# Minibinder design against tRNA pseudouridine synthase A

The target is tRNA pseudouridine synthase A from Bacteroidota.

Target sequence: MRIENLDKNTNKLRYFIAFSYNGASFFGFQIQPNEISVQETLEKALSTLLREDIKITGAGRTDTGVHAKKMYAHFETSNVLGDQLVHKLNSFLPPSIAVQEVFQVSKDLHARFSALYRTYEYYISLKKNPFTENSAWQLWRKKLDIDAMNKACEILFQYKDFTSFAKLHTDNKTNFCEMKKAVWEQRGDELVLTISADRFLRNMVRAIVGTMVEVGTGKIKPEDIHDIIEKKNRNAAGTSAPAHGLYLVDVGYNFDN

Starting binder: MSEEILEKLKRFARYQVEMMAKDKEKLKKIVNDKELFKIYVEFVLNLFKYKYGEEAKGVSREDVRKEILKYVKENYPELLEYFEKQ

Predicted structure:
């Protein structure tokens, strides 16, 4: 009896797939209540075209209603993939999912564990805007002190333990994150947070945004972020911001040899 | 197939078509391109079998094709360019 593992190494290549999705389409549509995820949709699309049972491993999962402008997953296939795969996938995938690239990588590159950082953007509308109702948090009734919010963001870099922004009752081994970027900037009538770290805890960005809005309204001072983080308790932070304002915009890798 | 699984298939086909119909030009291309429609039907079947497992064992590609076309003919007849409108 031969060990099946020996045959796998000679027949399969590893690929990354980059894709985007509109998280609202997986949250509010109710013709039939099913929970077929973006992952399962892509697996079945690839499996149909390649006539092979394809499993993908994503860089992570996003909360229900959160969008992705660029997400990565890896998969392996015995097929040699041509230039037309992206077009074929996009021709029958629903409009809420778009494949951007498929490219071969080393068998050692892992979409989750090789990722160096994740970058999110969070969008707040500063004026009532019917065209961003499902894509930005509408805070047109509030005046936000952006300089105070950015002072509070600078405090995040002084810490590694983000327990106060972690969802309660999770299986995390550690709540340590290395913050790489956190800045608010106004883009027309929208206020946008760009935030990047080596990893994020479940719900963490939305909890940070909710807390930063309390800073922006003057409910708390920027310096209160020290106390919030040091309590190491989710109840010290503000209420989580809505999912529909949050976008995964990049996952960083070293694709070089 | 049982009447229960047929009702699940009808609802599932409706859901898949409505997700696609958010871009009507895309739905139009799918239902009028024979090769693309075959791929789409197989894709929907694979999703259905994933969701319902053993209950979906007896559901065929032709069952899915029929339910998709029935729904499109009833709700989006203007998108059908060929004999499907009859």
């Amino acid at each position: 009896m031969r060990i099946e593992n020996l045959d796998k190494n000679t027949n399969k290549l590893r690929y990354f797939i980059a894709f985007s999705y509109n998280g609202a389409s997986f949250f509010g549509f109710q013709i039939q209540p099913n929970e077929i995820s973006v992952q399962e949709t892509l697996e079945k699309a690839l499996s149909t075209l390649l006539r092979e049972d394809i499993k993908i491993t994503g860089a992570g999962r996003t909360d229900t209603g959160v969008h992705a402008k660029k997400m990565y997953a890896h998969f392996e296939t015995s097929n040699v993939l041509g230039d037309q795969l992206v077009h074929k996938l996009n021709s029958f995938l629903p409009p809420s999912i778009a494949v951007q690239e498929v490219f071969q990588v080393s068998k050692d590159l892992h979409a989750r564990f090789s990722a160096l950082y994740r970058t999110y953007e969070y969008y707040i509308s500063l004026k009532k805007n019917p065209f961003t109702e499902n894509s930005a948090w509408q805070l047109w009734r509030k005046k936000l002190d952006i300089d105070a919010m950015n002072k509070a963001c600078e405090i995040l870099f002084q810490y590694k333990d983000f327990t106060s922004f972690a969802k309660l009752h999770t299986d995390n081994k550690t709540n340590f994150c290395e913050m790489k970027k956190a800045v608010w900037e106004q883009r027309g009538d929208e206020l946008v947070l760009t935030i990047s770290a080596d990893r994020f805890l479940r719900n963490m960005v939305r909890a940070i945004v909710g807390t930063m809005v309390e800073v922006g309204t003057g409910k708390i001072k920027p310096e209160d972020i020290h106390d919030i983080i040091e309590k190491k308790n989710r109840n010290a932070a503000g209420t989580s911001a809505p999912a529909h304002g949050l976008y995964l915009v990049d996952v960083g890798y070293n694709f070089d040899n | 197939m049982s009447e229960e699984i047929l009702e699940k298939l009808k609802r599932f086909a409706r859901y898949q078509v409505e997700m696609m119909a958010k871009d009507k030009e895309k739905l139009k291309k799918i239902v009028n391109d024979k090769e693309l429609f075959k791929i789409y039907v197989e894709f929907v079947l694979n999703l259905f079998k994933y969701k319902y497992g053993e209950e979906a064992k007896g559901v065929s590609r032709e069952d899915v094709r029929k339910e998709i076309l029935k729904y499109v003919k009833e709700n989006y007849p203007e998108l059908l360019e060929y004999f499907e409108k009859q």

All structures and effects on binding here are computed, not measured.

## M20I/L36M

On the matter of M20I/L36M, predicted binding suffers badly. Binder M20, in helix 1, rests against target loop residues L93 and P94, whereas isoleucine meets F92 instead. In helix 3, M36 keeps the leucine's contact with target S91 and adds F92. Binder I30 also reaches F92, but D23 loses target P95. The shorter, branched isoleucine may be unable to cover the loop, though neither edit is tested alone. The starting design stays.

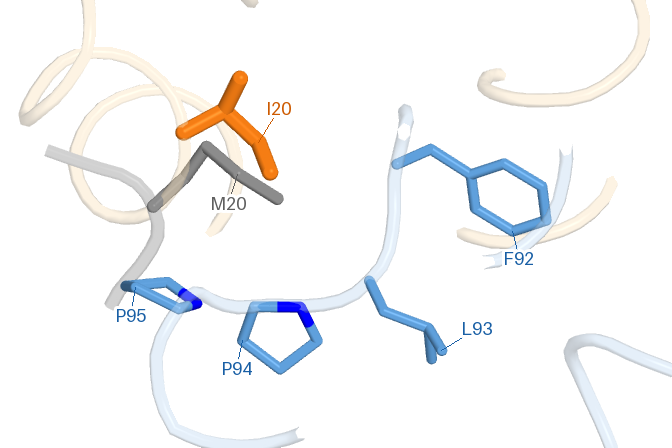
M20I near target F92, L93, P94 and P95, with the old side chain gray, the new one orange and target residues blue. Throughout, dashed lines are the polar contacts of just the one model drawn; the text goes by what most predictions agree on, which may be fewer bonds.

## K8R/R11K/M20W

The predicted effect of K8R/R11K/M20W on binding is strongly detrimental, and the binder has no reliable placement. The first two edits conserve charge where little was happening: K8 has no lasting target contact and R11 only grazes target I31. That casts suspicion on M20W, whose rigid ring may not fit where methionine lies along target L93 and P94. The edits are dropped.

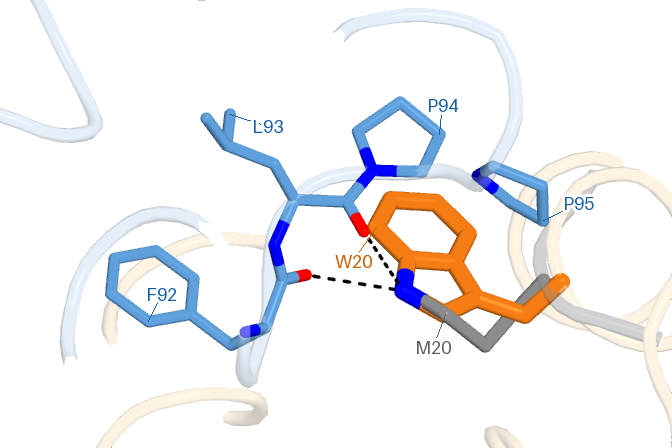
M20W beside target F92, L93, P94 and P95.

## Q16W/E84G

Introduce Q16W/E84G and what you get is an improvement in predicted binding. Q16, in helix 1, has no persistent contact, but tryptophan reaches target P94. Aromatic rings sit well against proline, so the added nonpolar surface is the likely source of the gain. Binder loop position 84 makes no stable contact before or after, although its contribution cannot be separated. This becomes the best design so far, and both edits carry forward.

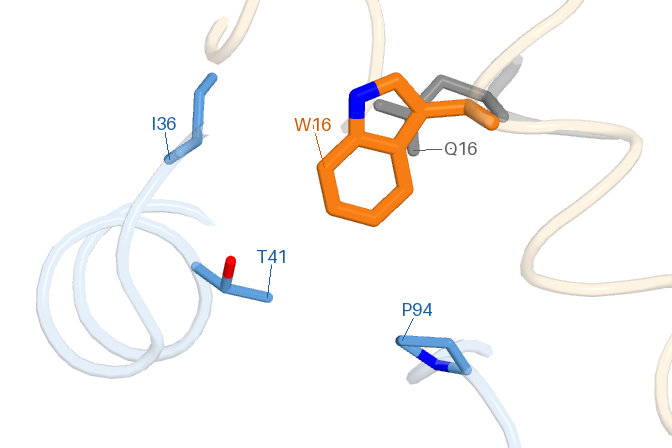
Q16W with target I36, T41 and P94.

## M20Q/K26M/Y50D

With M20Q/K26M/Y50D, modelled binding suffers severely. Q20 trades methionine's contacts with target L93 and P94 for a hydrogen bond to the F92 backbone. Binder K26, in helix 2, donates hydrogen bonds to the backbone of target N90 and L93. Methionine cannot, and simply lies against S91, F92 and P95.

In helix 3, Y50 hydrogen-bonds to target E40 and leans on E40 and K44. Aspartate forms a salt bridge with K44 but brings its negative charge close to E40, and binder L47 loses target I36. Any of these changes could outweigh the new polar contacts. None is kept.

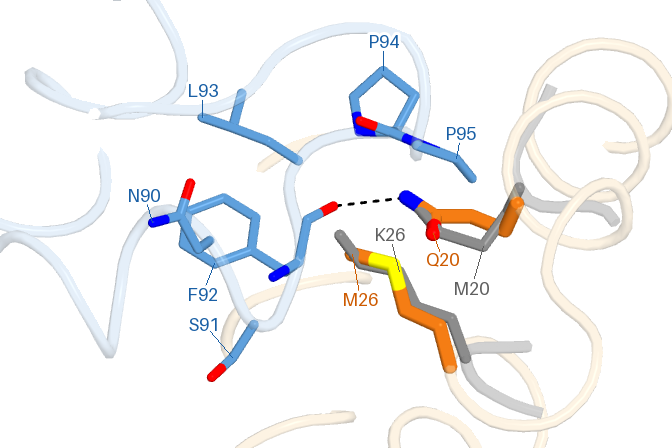
K26M and M20Q along target residues N90 to P95.

## M20Q/K26M/E42D

The computed effect of M20Q/K26M/E42D on binding is very unfavorable, leaving the binder's position uncertain. E42D shortens a helix 3 side chain that touches target T48. The other two edits recur from the previous candidate and remove side chains that hold the target around L93, making them the likelier cause. The candidate is set aside.

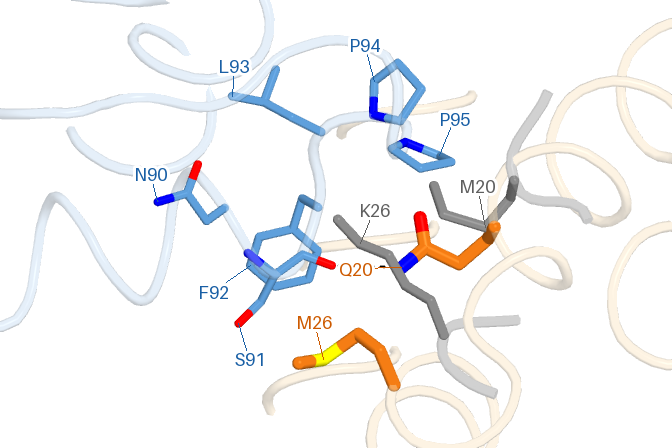
K26M and M20Q with target N90, S91, F92, L93, P94 and P95.

## M20Q/N46L

Introduce M20Q/N46L and the prediction is a steep decline in binding, with no dependable docking. Binder N46, in helix 3, touches target K44 and hydrogen-bonds to T48, a bond that leucine's side chain cannot make. The pair thus puts a polar group at a nonpolar contact and a nonpolar group at a polar one. Either mismatch may matter, and both edits are discarded.

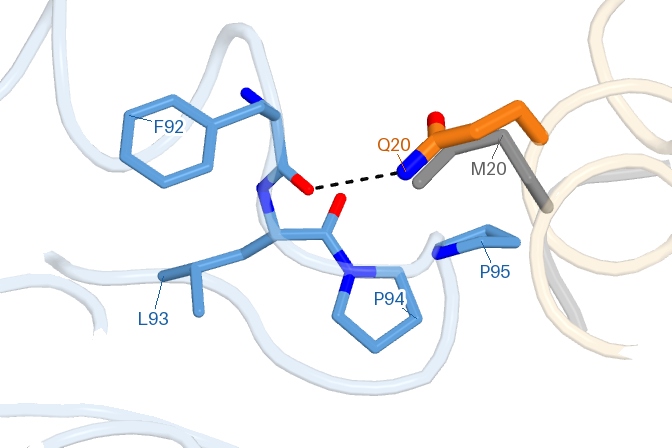
M20Q near target F92, L93, P94 and P95.

## F12I/Y40R/E42D

As for F12I/Y40R/E42D, predicted binding suffers greatly, and no convincing arrangement emerges. Binder F12, in helix 1, covers target I36, while Y40 in helix 3 brushes target F92 and E42 meets T48. Losing the phenylalanine ring, or placing a charge beside F92, could weaken the nonpolar contacts, but the individual effects are unresolved. The best design so far is unchanged.

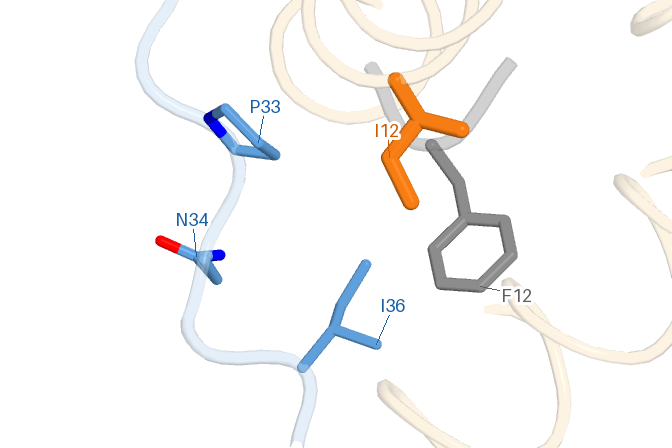
F12I with target P33, N34 and I36.

## K26M/P77R

The effect of K26M/P77R on modelled binding is sharply negative. Binder M26 still touches target S91 but loses the lysine's hydrogen bonds to the N90 and L93 backbone, and a new contact between binder Y40 and target F92 does not compensate. Position 77, in helix 4, has no lasting target contact with either residue. The likely lesson is that lysine's amine anchors the binder on backbone carbonyls where a target helix ends. The pair is not retained.

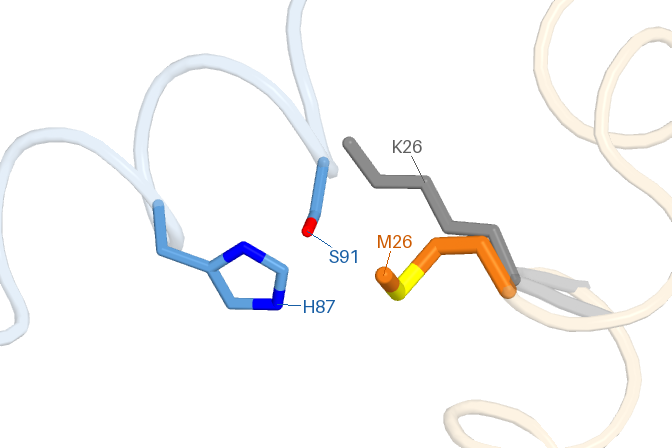
K26M near target H87 and S91, with the old binder laid onto the new pose.

## K22L/F43V/Y52K

Introduce K22L/F43V/Y52K and expected binding falls steeply, with no well-defined complex. Binder K22 only skims target F26 and P95, and Y52 has no stable contact. F43, by contrast, extends from helix 3 to nestle among target T41, K44, A45 and F92. Valine would probably leave much of that space empty, making F43V the leading suspect. All three edits are dropped.

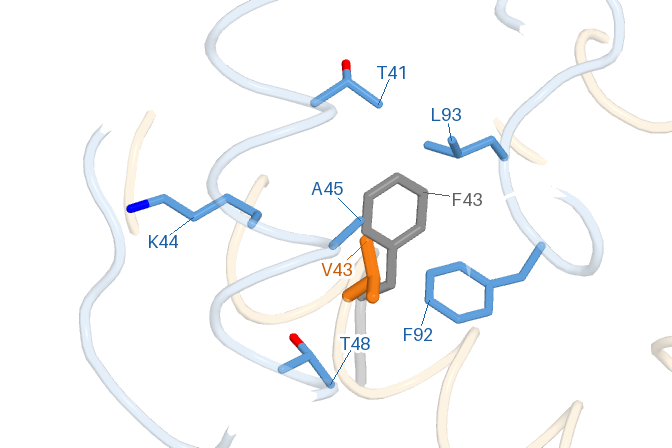
F43V among target T41, K44, A45, T48, F92 and L93.

## M20Q/K22G

On the matter of M20Q/K22G, predicted binding suffers. Q20 again hydrogen-bonds to the target F92 backbone in place of methionine's contacts with L93 and P94. G22 loses the lysine's faint touch on target F26 and P95, and glycine may also loosen helix 1. Binder L36 and Y40 gain contact with F92, but this appears not to replace the lost coverage of the loop. Neither edit carries forward.

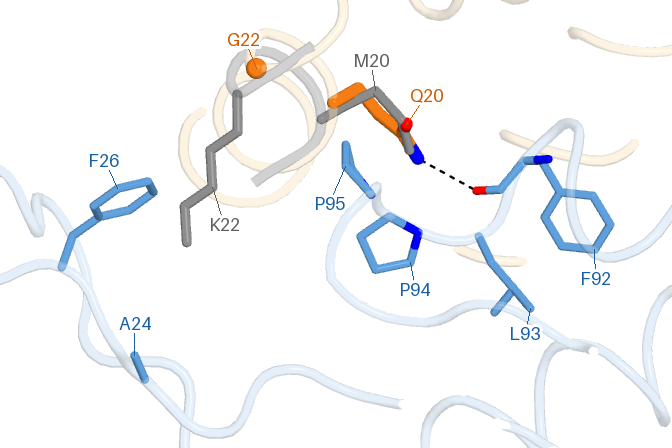
M20Q and K22G with target A24, F26, F92, L93, P94 and P95.

## Y15T/E42D/P77R

The predicted effect of Y15T/E42D/P77R on binding is favorable. T15, in helix 1, gives up the tyrosine's contact with target N34, D42 only grazes target T48, and R77 makes no lasting contact. The contacts do not explain the gain. Still, the presence of E42D and P77R here suggests that their partner edits drove the earlier losses. All three join Q16W/E84G in the best design so far.

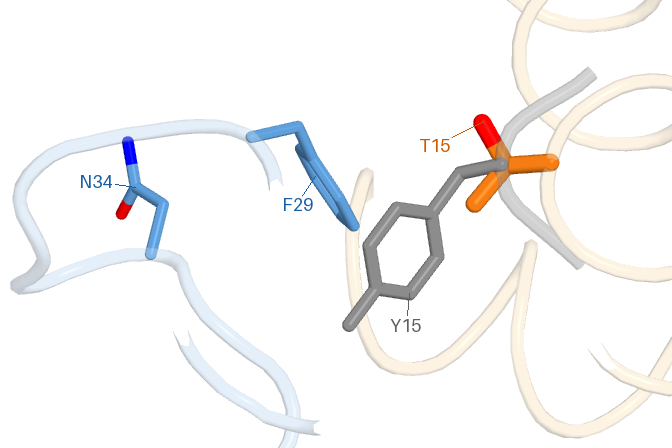
Y15T near target F29 and N34.

## M19Q/K51T

Introduce M19Q/K51T and what you get is a decline in computed binding. Binder M19, in helix 1, now lies against target F26. Glutamine keeps that contact, adds F27 and hydrogen-bonds to the F26 backbone. In helix 3, however, threonine scarcely reaches target I36, which the long K51 side chain covers. The loss may reflect that shorter reach or the cost of burying a polar amide. The edits are not kept.

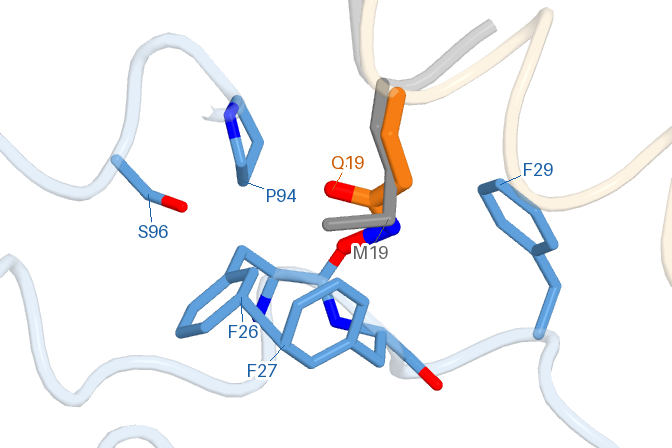
M19Q with target F26, F27, F29, P94 and S96.

## K26E/Y40F/Y50W

With K26E/Y40F/Y50W, predicted binding suffers heavily. Binder E26 cannot donate hydrogen bonds to the target N90 and L93 backbone and only skims S91. Binder F40 brushes target F92 much as tyrosine does. W50 keeps contact with target E40 and K44 and adds I36, but loses the hydrogen bond to E40.

Elsewhere, binder W16, M20 and D23 lose target T41, P94 and P95 respectively, while binder K22 gains P95 and K38 approaches the like-charged target R51. Losing hydrogen bonds at two sites plausibly lets the interface shift. The candidate is set aside.

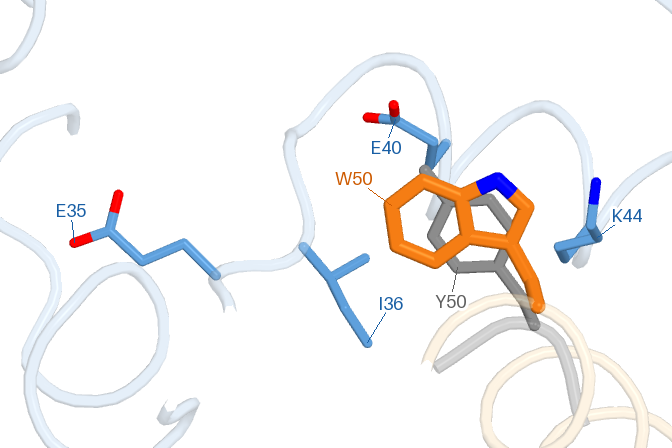
Y50W beside target E35, I36, E40 and K44.

## M19R/L47I/K51H

The modelled effect of M19R/L47I/K51H on binding is highly detrimental, and the binder finds no trustworthy placement. Arginine brings a charge to M19's contact with target F26. The other edits reshape two helix 3 residues that cover target I36, one of which, L47, also touches K44. Both nonpolar patches may be disturbed, and the edits are dropped.

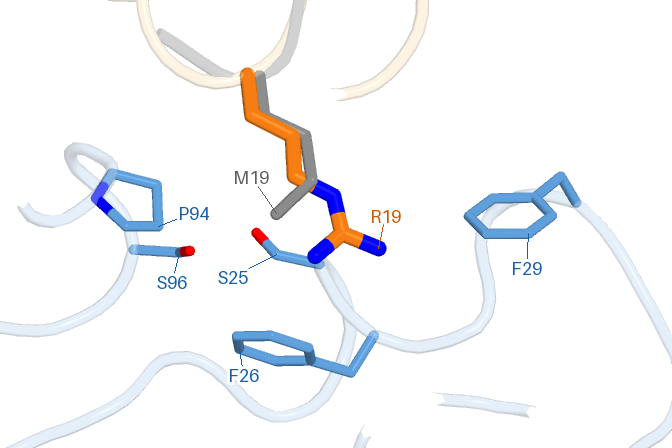
M19R near target S25, F26, F29, P94 and S96, with the variant laid onto the earlier design's pose.

## M20E/Y40E

Introduce M20E/Y40E and the result is a large decline in predicted binding, with the docking unresolved. Binder M20 now spans target F92, L93 and P94, and Y40 lightly touches F92. Two carboxylates would probably be costly to strip of water against this nonpolar surface. Neither edit is kept.

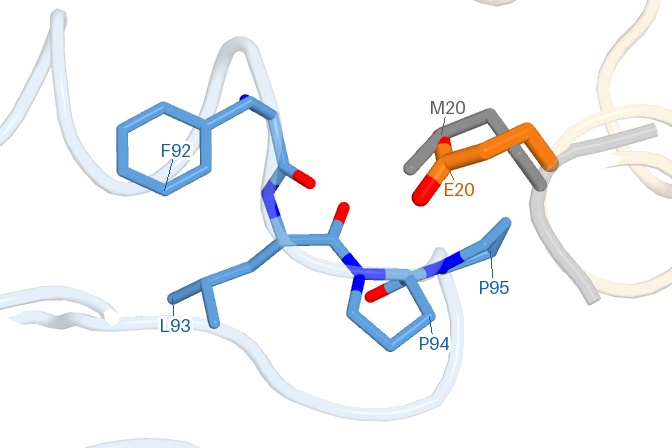
M20E near target F92, L93, P94 and P95, with the variant laid onto the earlier design's pose.

## Final design

The best design overall carries Y15T/Q16W/E42D/P77R/E84G. It is predicted to bind better than the start, and its interface is modelled with confidence.

Final sequence: MSEEILEKLKRFARTWVEMMAKDKEKLKKIVNDKELFKIYVDFVLNLFKYKYGEEAKGVSREDVRKEILKYVKENYRELLEYFGKQ

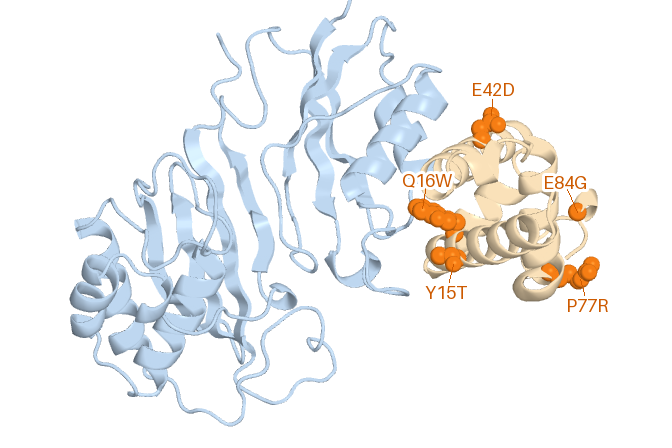
The final complex, with the target pale blue, the binder pale orange and side chains that differ from the start as orange spheres.

## What this target wants

The predictions favor nonpolar coverage of target F92, L93 and P94. Binder position 20 appears to need flexible methionine, since every candidate with isoleucine, tryptophan, glutamine or glutamate there fares worse. Tryptophan suits position 16, where it reaches target T41 and P94. The large ring of binder F43 sits between the target's T41–T48 stretch and F92, with binder L36 and I39 also against F92. Binder F12, L47 and the long K51 side chain cover target I36, and M19 meets target F26.

The favored polar contacts are binder K26 to the target N90 and L93 backbone, N46 to target T48, and Y50 to target E40. Because edits come in groups, each preference is an inference. The predictions argue against removing those hydrogen bonds, shrinking F43, or putting charged or polar groups on the nonpolar patches, even when they gain a hydrogen bond.